The target is an N-acetyltransferase from Gemmatimonas.

Target sequence: MSDSASSVIRMATVSDAPAWSDFARRVFLDTFGPNNDPDDLAEYMRDAFTHEQQRGELEDPQNRCMLAECEGVLAGYTLLRAGAYGASDESTDERLLQATRPLEIQRFYVDHAFHGRGIAQQMMAEALAHAVSLHSDVVWLGVWEHNPRAIRFYEKYGFFKAGAHRFRLGRDVQRDYVMMRPL

Starting minibinder sequence: MTLSVRIFPLRDEDGDDYVLIRLTLKNDDTGDEKTEDVRIPGLFVHNNGDLAFFVSVAVKLFLKKQ

Predicted starting complex, target first:
Amino acid sequence: MSDSASSVIRMATVSDAPAWSDFARRVFLDTFGPNNDPDDLAEYMRDAFTHEQQRGELEDPQNRCMLAECEGVLAGYTLLRAGAYGASDESTDERLLQATRPLEIQRFYVDHAFHGRGIAQQMMAEALAHAVSLHSDVVWLGVWEHNPRAIRFYEKYGFFKAGAHRFRLGRDVQRDYVMMRPL
Amino acid sequence: MTLSVRIFPLRDEDGDDYVLIRLTLKNDDTGDEKTEDVRIPGLFVHNNGDLAFFVSVAVKLFLKKQ
């Protein structure tokens, strides 16, 4: 019995834009459906989450999207950005400031329905292997300070807090930790 | 009119994290308030960029209903 045959990590191509669009639409509808008129939501989605928008992200040469597929279904993905430098509003680890070939993990997602299958671990391993192939000196990410599950996961894989970045949403001030893993 | 946005990291009864975005629109002349809560599974809010995206959508849809 081979569960590995049902789980694949691969690089996305522009042909994956429909699956990305469908995922974005599902998240949008699940999030905003309870409070909004379906016609207003449909109107919004006509001009957002288009195949053209998602295709543009996949065509960007700085972007490297890895997909996790399980039994033919998109189970997760990670978006990596080569050459993206971390910003920090606070004291910052010198290795991040001096990085010459940084790689950002900009997005990292595993669908809740597919938890417990090692998919997050497999995606992280492939992302770090990709960083090695690019000769990156640092892998870094921003993570919301109130996302302890993600922070613990990244710590397990050798990331540590290297700085922080604040941003304002109205009167609310929010903070990302900037986490890094030297290679 | 005054729009305020509050953001709360919370945990549901199954132990899963979620984010509550609370939008309030106050009529400064009458004191009337309209409030809407939007729930986002925590797994969709990795960083500030995700949060800013969901807040911007939440605000746009909330104001459209007014």
């Amino acid at each position: 019995m081979s569960d590995s045959a049902s789980s694949v990590i691969r690089m996305a191509t522009v042909s994956d834009a429909p699956a990305w669009s469908d995922f974005a639409r599902r998240v949008f509808l699940d999030t905003f459906g309870p409070n909004n008129d379906p016609d207003d939501l449909a109107e919004y989605m006509r001009d957002a989450f288009t195949h053209e928008q998602q295709r543009g992200e996949l065509e960007d040469p700085q972007n490297r999207c890895m997909l996790a597929e399980c039994e033919g279904v998109l189970a997760g993905y990670t978006l990596l950005r080569a050459g993206a430098y971390g910003a920090s509003d606070e004291s910052t680890d010198e290795r991040l400031l001096q990085a010459t070939r940084p790689l950002e993990i900009q997005r990292f997602y595993v669908d809740h329905a597919f938890h417990g299958r090692g998919i997050a671990q497999q995606m992280m391993a492939e992302a770090l292997a990709h960083a090695v192939s690019l000769h990156s000196d640092v892998v870094w990410l921003g993570v919301w300070e109130h996302n302890p599950r993600a922070i613990r996961f990244y710590e397990k894989y050798g990331f540590f807090k290297a700085g922080a970045h604040r941003f304002r949403l109205g009167r609310d001030v929010q903070r990302d930790y900037v986490m890094m893993r030297p290679l | 009119m005054t729009l305020s946005v509050r953001i709360f990291p919370l945990r549901d009864e199954d132990g899963d994290d979620y984010v509550l975005i609370r939008l309030t629109l106050k009529n400064d002349d009458t004191g009337d308030e309209k409030t809407e809560d939007v729930r986002i599974p925590g797994l969709f809010v990795h960083n500030n960029g995700d949060l800013a995206f969901f807040v911007s959508v939440a605000v746009k849809l909330f104001l459209k209903k007014q």

All structures, and the effect of every mutation on binding, are computed predictions rather than measurements.

## Round 1: His46 and Leu61

For tryptophan in place of the binder's His46 and threonine in place of Leu61, the model expects binding to fall. In the starting design, the first incumbent, His46 lies in a loop and hydrogen-bonds to target Tyr154 and, backbone to backbone, Trp144. Leu61, on the helix, packs against target Phe32, Asn36 and Leu41. The variant cannot be placed reliably; crowding in the loop or lost packing along the helix could be responsible.

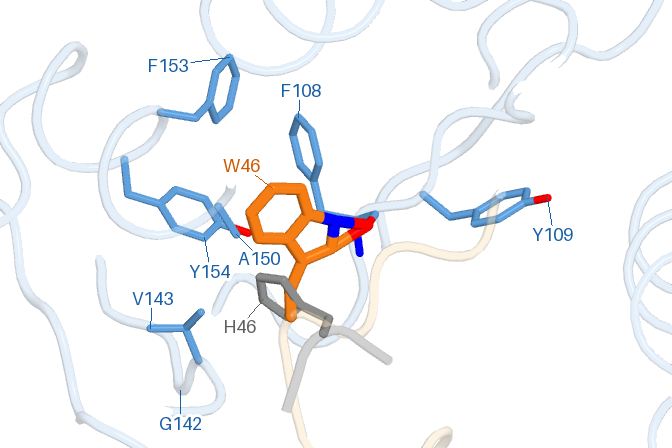
Tryptophan (orange) in place of His46 (gray), with target residues including Tyr109, Gly142 and Tyr154 in blue. In every panel, a dashed line is a polar contact in that particular model; the text follows the consensus of the predictions, so the two can differ.

## Round 2: Asn48

Lysine in place of Asn48 is predicted to make the binder stickier toward the target. This helix position keeps its packing on target Phe167 and its backbone hydrogen bond to target Asp176, but gives up its other contacts with that aspartate. Elsewhere, binder Arg6 gains a salt bridge to target Asp172. Positive charge may suit this acidic neighborhood, although the lysine forms no salt bridge itself. The variant becomes the incumbent.

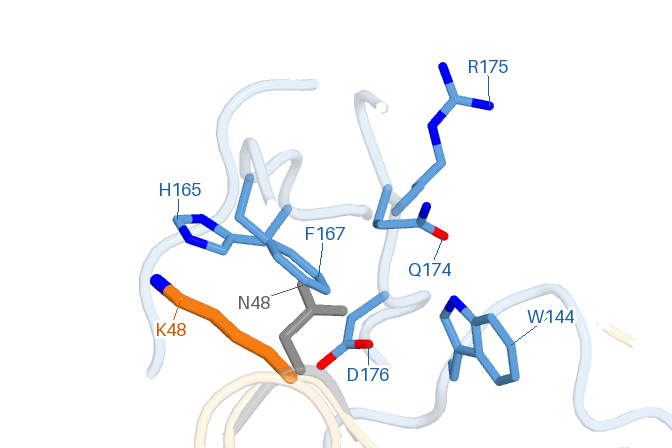
Lysine in place of Asn48, near target Phe167 and Asp176.

## Round 3: Pro41 and Val57

According to the model, threonine in place of Pro41 with tyrosine in place of Val57 greatly decreases binding. Pro41, in the third strand, only grazes target Thr31, whereas Val57 faces target Phe28, Phe32 and Tyr44 from the helix. No dependable complex emerges. Tyrosine may be too large for that aromatic cluster, though losing the proline could also matter.

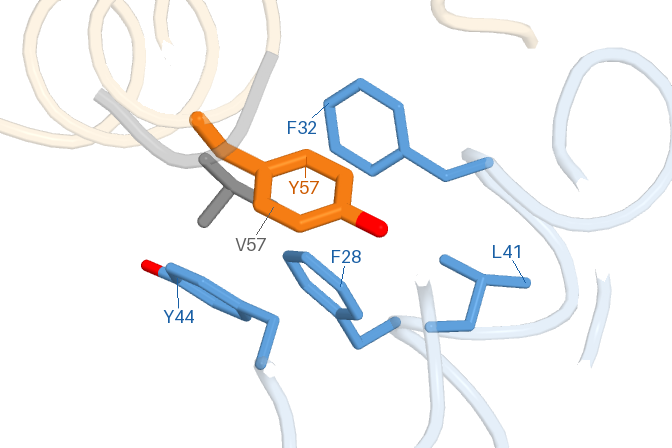
Tyrosine in place of Val57, near target Phe28, Phe32 and Tyr44.

## Round 4: Val45 and Lys48

The variant with isoleucine in place of Val45 and proline in place of Lys48 is predicted to bind far worse. Val45, in the loop, rests on target Trp144, and the Lys48 backbone hydrogen-bonds to target Asp176. The new contacts are uncertain. Proline, which restricts the backbone and lacks an amide hydrogen, seems the likelier culprit.

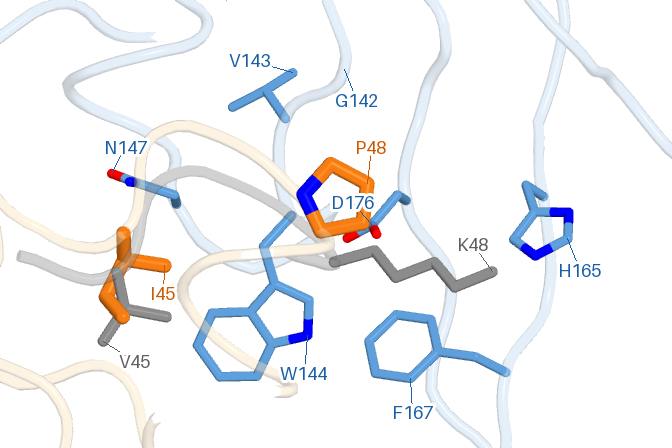
Isoleucine in place of Val45 and proline in place of Lys48, near target Trp144, Phe167 and Asp176.

## Round 5: Leu43 and Phe54

With phenylalanine in place of Leu43 and proline in place of Phe54, the complex is expected to form much less readily. Leu43 meets target His112 from the loop, while Phe54 covers target Thr31 and Phe32. The model finds no convincing arrangement. Proline removes an aromatic ring and probably disturbs the helix, but the bulkier loop residue may share the blame.

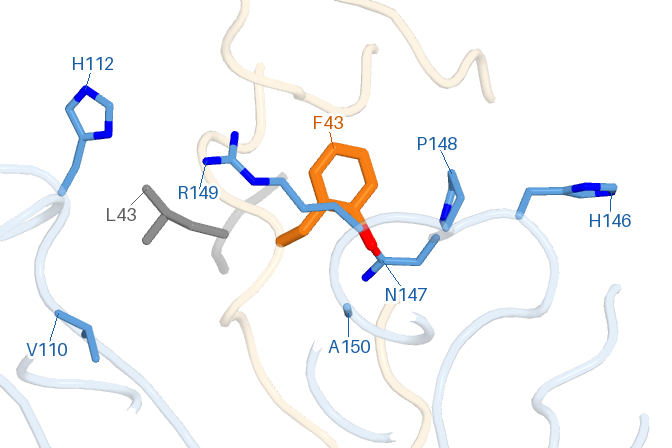
Phenylalanine in place of Leu43, near target His112 and Asn147.

## Round 6: Phe53

For proline in place of Phe53, the model expects binding to drop. The original ring packs against target Phe49, and the variant has no well-defined position on the target. Proline both removes that ring and interrupts the helix's hydrogen bonding, so the cost could lie in packing, shape or both.

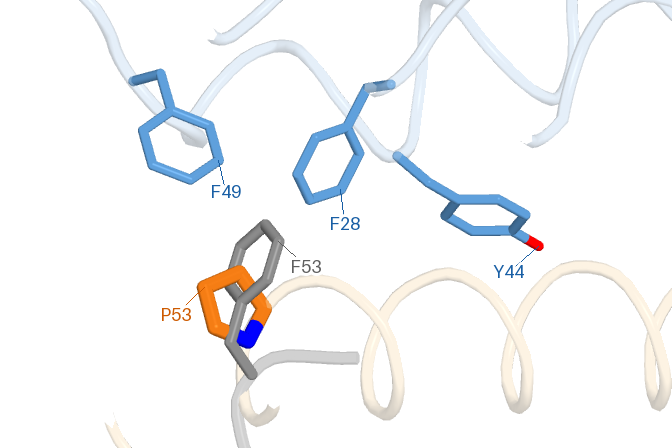
Proline in place of Phe53, near target Phe28, Tyr44 and Phe49.

## Round 7: Arg39 and Phe44

Tyrosine in place of Arg39 with proline in place of Phe44 renders the modelled binder far less sticky. Arg39, in the third strand, just brushes target Thr31; Phe44, in the loop, lies against target Val27. With no trustworthy complex to inspect, a distorted loop is a plausible explanation, but the two mutations cannot be separated.

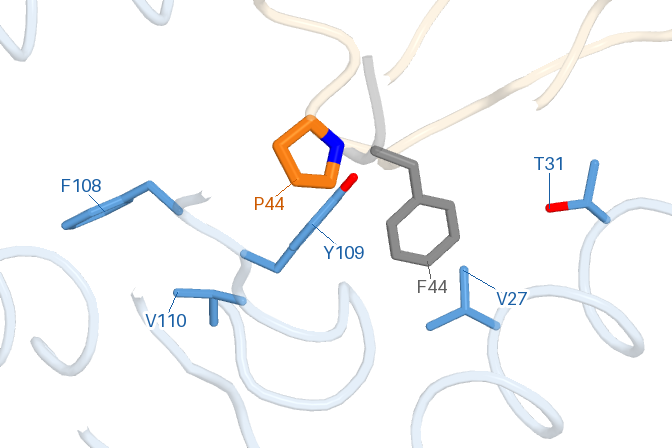
Proline in place of Phe44, near target Val27 and Tyr109.

## Round 8: Gly15 and Val57

According to the model, aspartate in place of Gly15 with tryptophan in place of Val57 decreases binding. Position 15, in the second strand, hardly reaches target Arg149 in either form. Tryptophan still contacts target Phe28, Phe32 and Tyr44, but binder Leu61 loses target Phe32 and Asn36, and binder Lys65 its hydrogen bond to target Asn35. Despite some new packing elsewhere, the large ring may lever the helix end away.

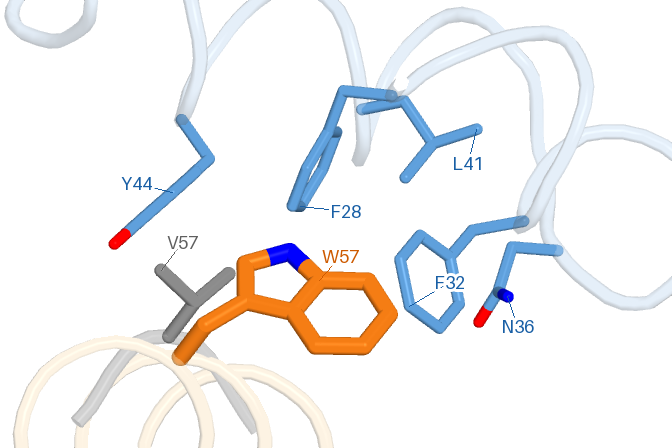
Tryptophan in place of Val57, near target Phe28, Phe32 and Tyr44.

## Round 9: Lys64

The variant with histidine in place of Lys64 is predicted to bind about as well as the incumbent, which stays. Near the helix end, histidine preserves the packing on target Asp40 but loses the salt bridge to target Glu43. That ion pair apparently contributes little, as is common where water competes for the charges.

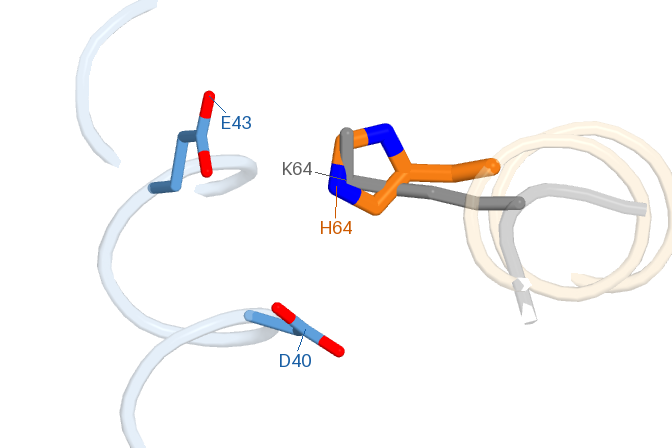
Histidine in place of Lys64, near target Asp40 and Glu43.

## Round 10: Gly15 and Lys48

With tryptophan in place of Gly15 and histidine in place of Lys48, the complex is expected to form less readily. Position 15 remains at the fringe. Histidine keeps the lysine's contacts and adds packing on target Asp176, yet losses elsewhere include the salt bridge from binder Arg6 to target Asp172. Histidine is mostly neutral, so the result fits a preference for positive charge here, though the tryptophan may contribute.

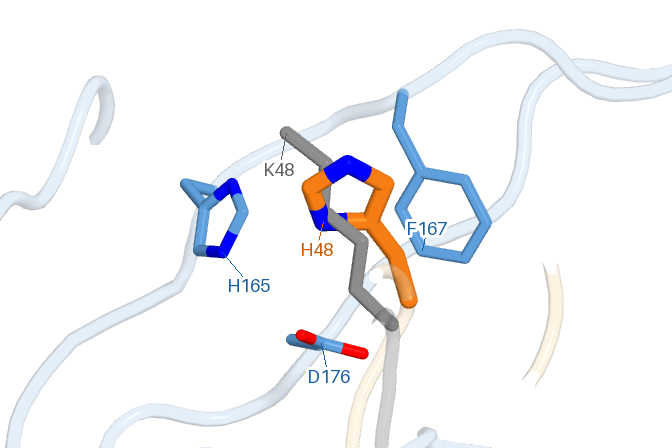
Histidine in place of Lys48, near target His165, Phe167 and Asp176.

## Round 11: Gly49 and Val57

For arginine in place of Gly49 and alanine in place of Val57, the model expects binding to rise. The glycine has no consistent partner, whereas arginine packs against target Arg107 despite their like charges. Alanine retains the valine's aromatic partners, while binder Phe53 gains target Phe28 and binder Leu61 gains target Asp40. A smaller side chain may let the helix settle closer, and both new residues favor helices more than those they replace. The pair enters the incumbent, with the credit undivided.

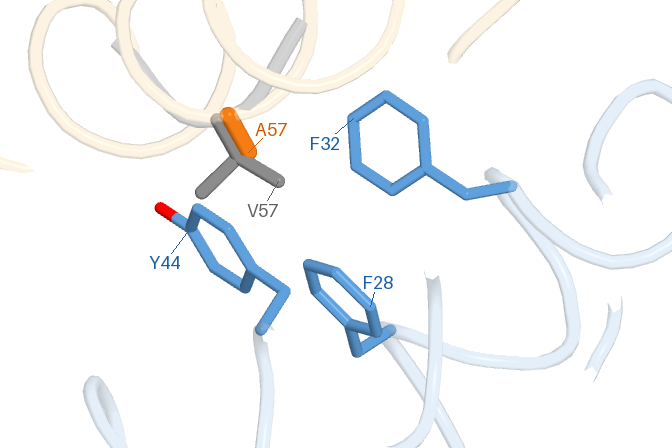
Alanine in place of Val57, near target Phe28, Phe32 and Tyr44.

## Round 12: Val19

Alanine in place of Val19 leaves the modelled binder neither more nor less sticky. Either residue reaches target Trp144 from the second strand, suggesting that valine's extra bulk is dispensable. Binder Asp16 gains a salt bridge to target Arg149, while binder Phe54 loses target Val27. The incumbent keeps its valine.

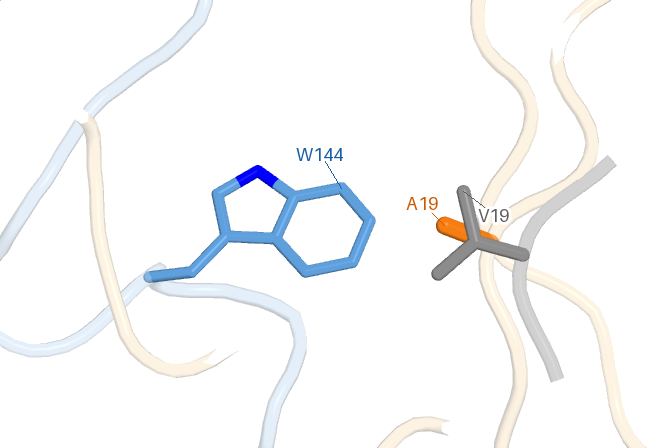
Alanine in place of Val19, beside target Trp144.

## Round 13: Gly42 and Val45

According to the model, threonine in place of Gly42 with isoleucine in place of Val45 increases binding. Where glycine merely skims target Asn147, threonine packs against it and target Trp144, and makes a backbone hydrogen bond to that asparagine. Isoleucine keeps the valine's contacts with the same residues. Binder Val5 also gains a backbone pairing with target Arg171.

The fuller loop probably fits this surface better, although neither mutation is tested alone. Both join the incumbent, and isoleucine's presence here adds to the suspicion of proline in round 4.

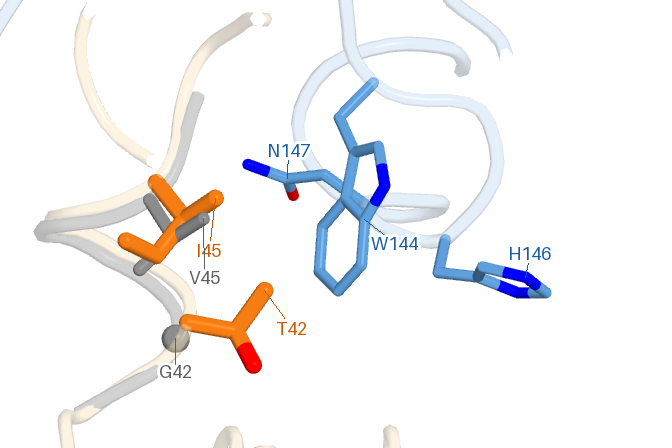
Threonine in place of Gly42 and isoleucine in place of Val45, near target Trp144, His146 and Asn147.

## Round 14: Ser4 and Thr24

The variant with aspartate in place of Ser4 and isoleucine in place of Thr24 has about the same predicted affinity. In the first strand, aspartate turns a glancing contact with target Arg171 into packing and a salt bridge. Position 24, in the second strand, has no lasting target contact before or after. Neither mutation is kept.

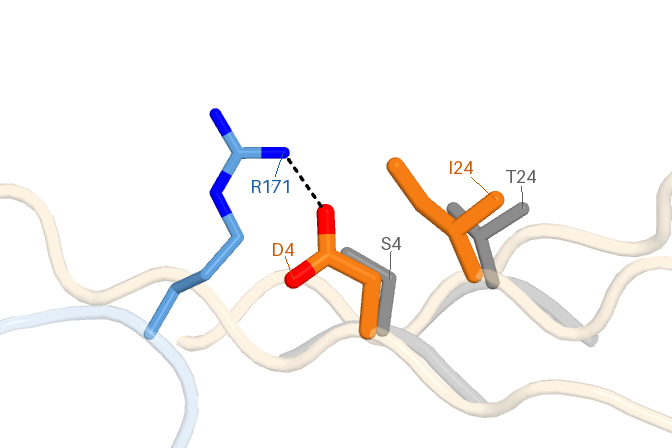
Aspartate in place of Ser4 and isoleucine in place of Thr24, with target Arg171.

## Round 15: Ser4

With aspartate in place of Ser4 alone, the complex is expected to form about as readily as before. The salt bridge to target Arg171 appears again, so the isoleucine of round 14 is unlikely to be hiding a benefit. The cost of stripping water from the charges may offset their attraction. Serine stays.

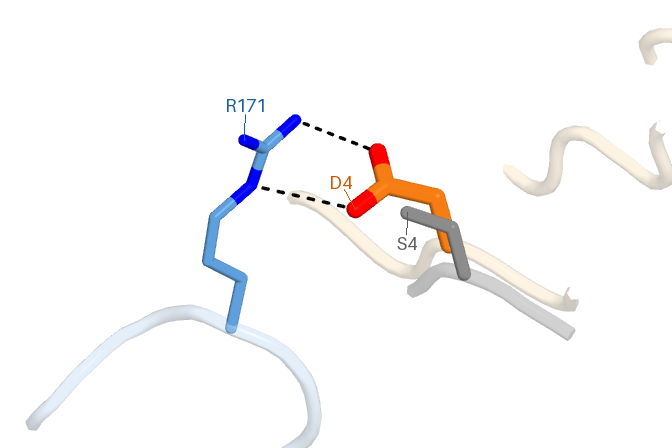
Aspartate in place of Ser4, beside target Arg171.

## Round 16: Phe44

For leucine in place of Phe44, the model expects binding to hold. Leucine maintains the contact with target Val27 and adds target Tyr109, while binder Asn47 loses a hydrogen bond to target Gly142 and binder Phe54 leaves target Val27. A nonaromatic hydrophobic residue seems sufficient in this loop position. The incumbent is unchanged.

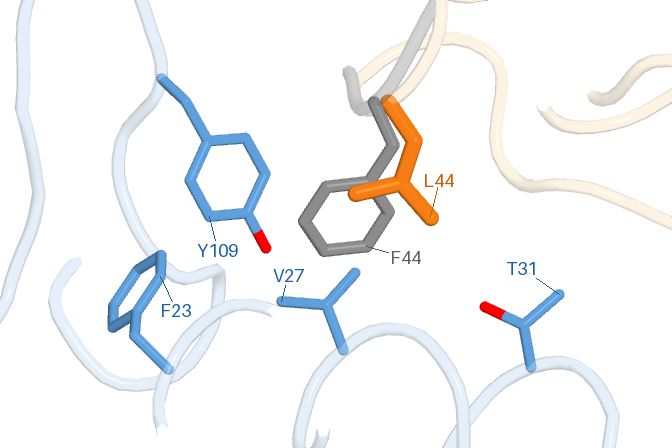
Leucine in place of Phe44, near target Val27 and Tyr109.

## Round 17: Arg6

Aspartate in place of Arg6 makes little difference to the binder's predicted stickiness. Arginine forms a salt bridge with target Asp172 but sits close to the positive target Arg171. Aspartate pairs with Arg171 instead, and binder Ile7 loses its backbone hydrogen bond to Asp172. Adjacent opposite charges on the target apparently offer a partner to either sign. Arginine is retained.

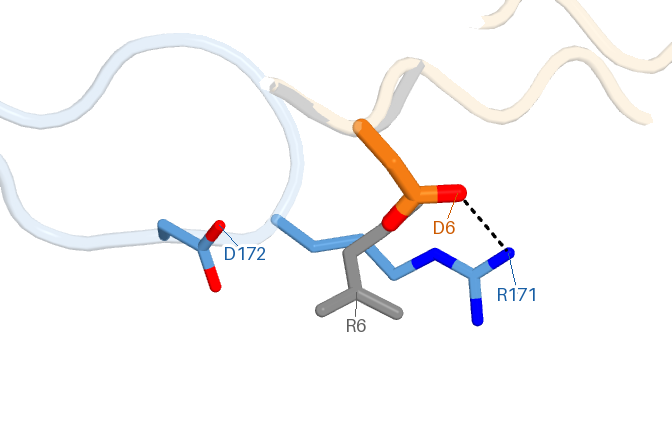
Aspartate in place of Arg6, near target Arg171 and Asp172.

## Round 18: Leu61

According to the model, glutamine in place of Leu61 decreases binding. Leucine packs among target Phe32, Asn36, Asp40 and Leu41; glutamine holds on to none of them. Binder Ala57 and Ala58 also lose packing on target Tyr44 and Phe32, respectively. A polar amide seems a poor substitute for this hydrophobic anchor, consistent with the threonine variant of round 1. Leucine remains.

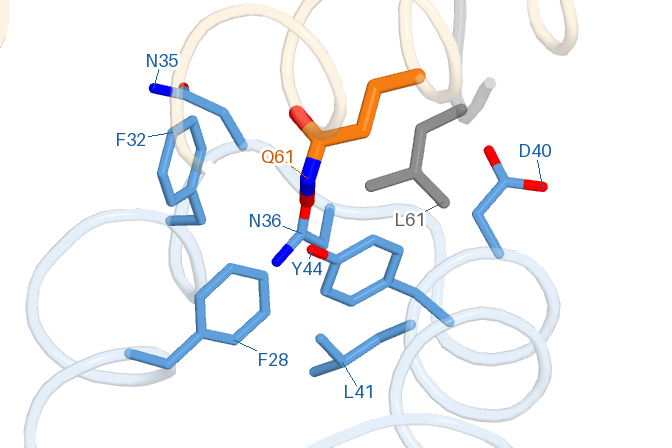
Glutamine in place of Leu61, near target Phe32, Asn36, Asp40 and Leu41.

## The final design

The best design overall combines Lys48, Arg49, Ala57, Thr42 and Ile45, from rounds 2, 11 and 13, and is predicted to bind far better than the starting design.

Final sequence: MTLSVRIFPLRDEDGDDYVLIRLTLKNDDTGDEKTEDVRIPTLFIHNKRDLAFFVSAAVKLFLKKQ

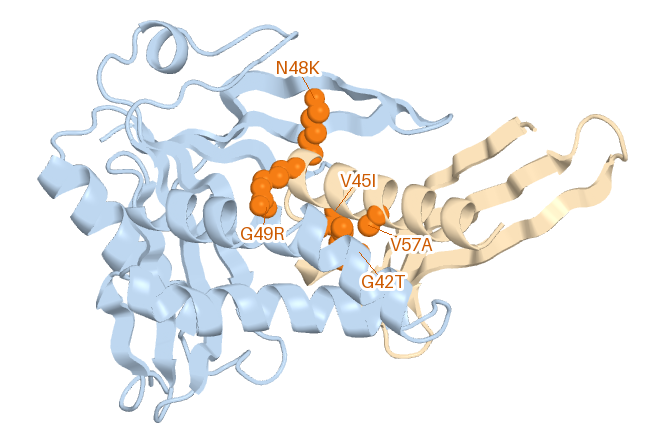
The final complex, with the target pale blue, the binder pale orange and the side chains that differ from the start as orange spheres.

## What the predictions favor

The predictions favor a helix that presents a hydrophobic face to target Phe28, Phe32, Tyr44 and Phe49. On the binder, this means phenylalanines at 53 and 54, leucine at 61 and probably a small residue at 57, although every mutation there has a companion. Near the start of the helix, lysine at 48 is the only mutation predicted to help by itself; arginine at 49 is favored together with alanine at 57.

The binder's loop engages a second surface, around target Trp144, Asn147 and Tyr154. Here the favored design pairs threonine at 42 with isoleucine at 45 and preserves the hydrogen bonds of His46, while position 44 accepts phenylalanine or leucine. Binder Leu51 also packs on target Trp144, but its importance is untested.

The predictions argue against proline in the helix or at loop position 44, large aromatic residues at 57 and possibly 46, and polar residues at 61. Of these, only proline at 53 and glutamine at 61 are tested in isolation. Adding, swapping or removing salt bridges at binder positions 4, 6 and 64 leaves predicted binding about the same, which suggests that close packing and an undistorted backbone matter more to this target than extra ion pairs.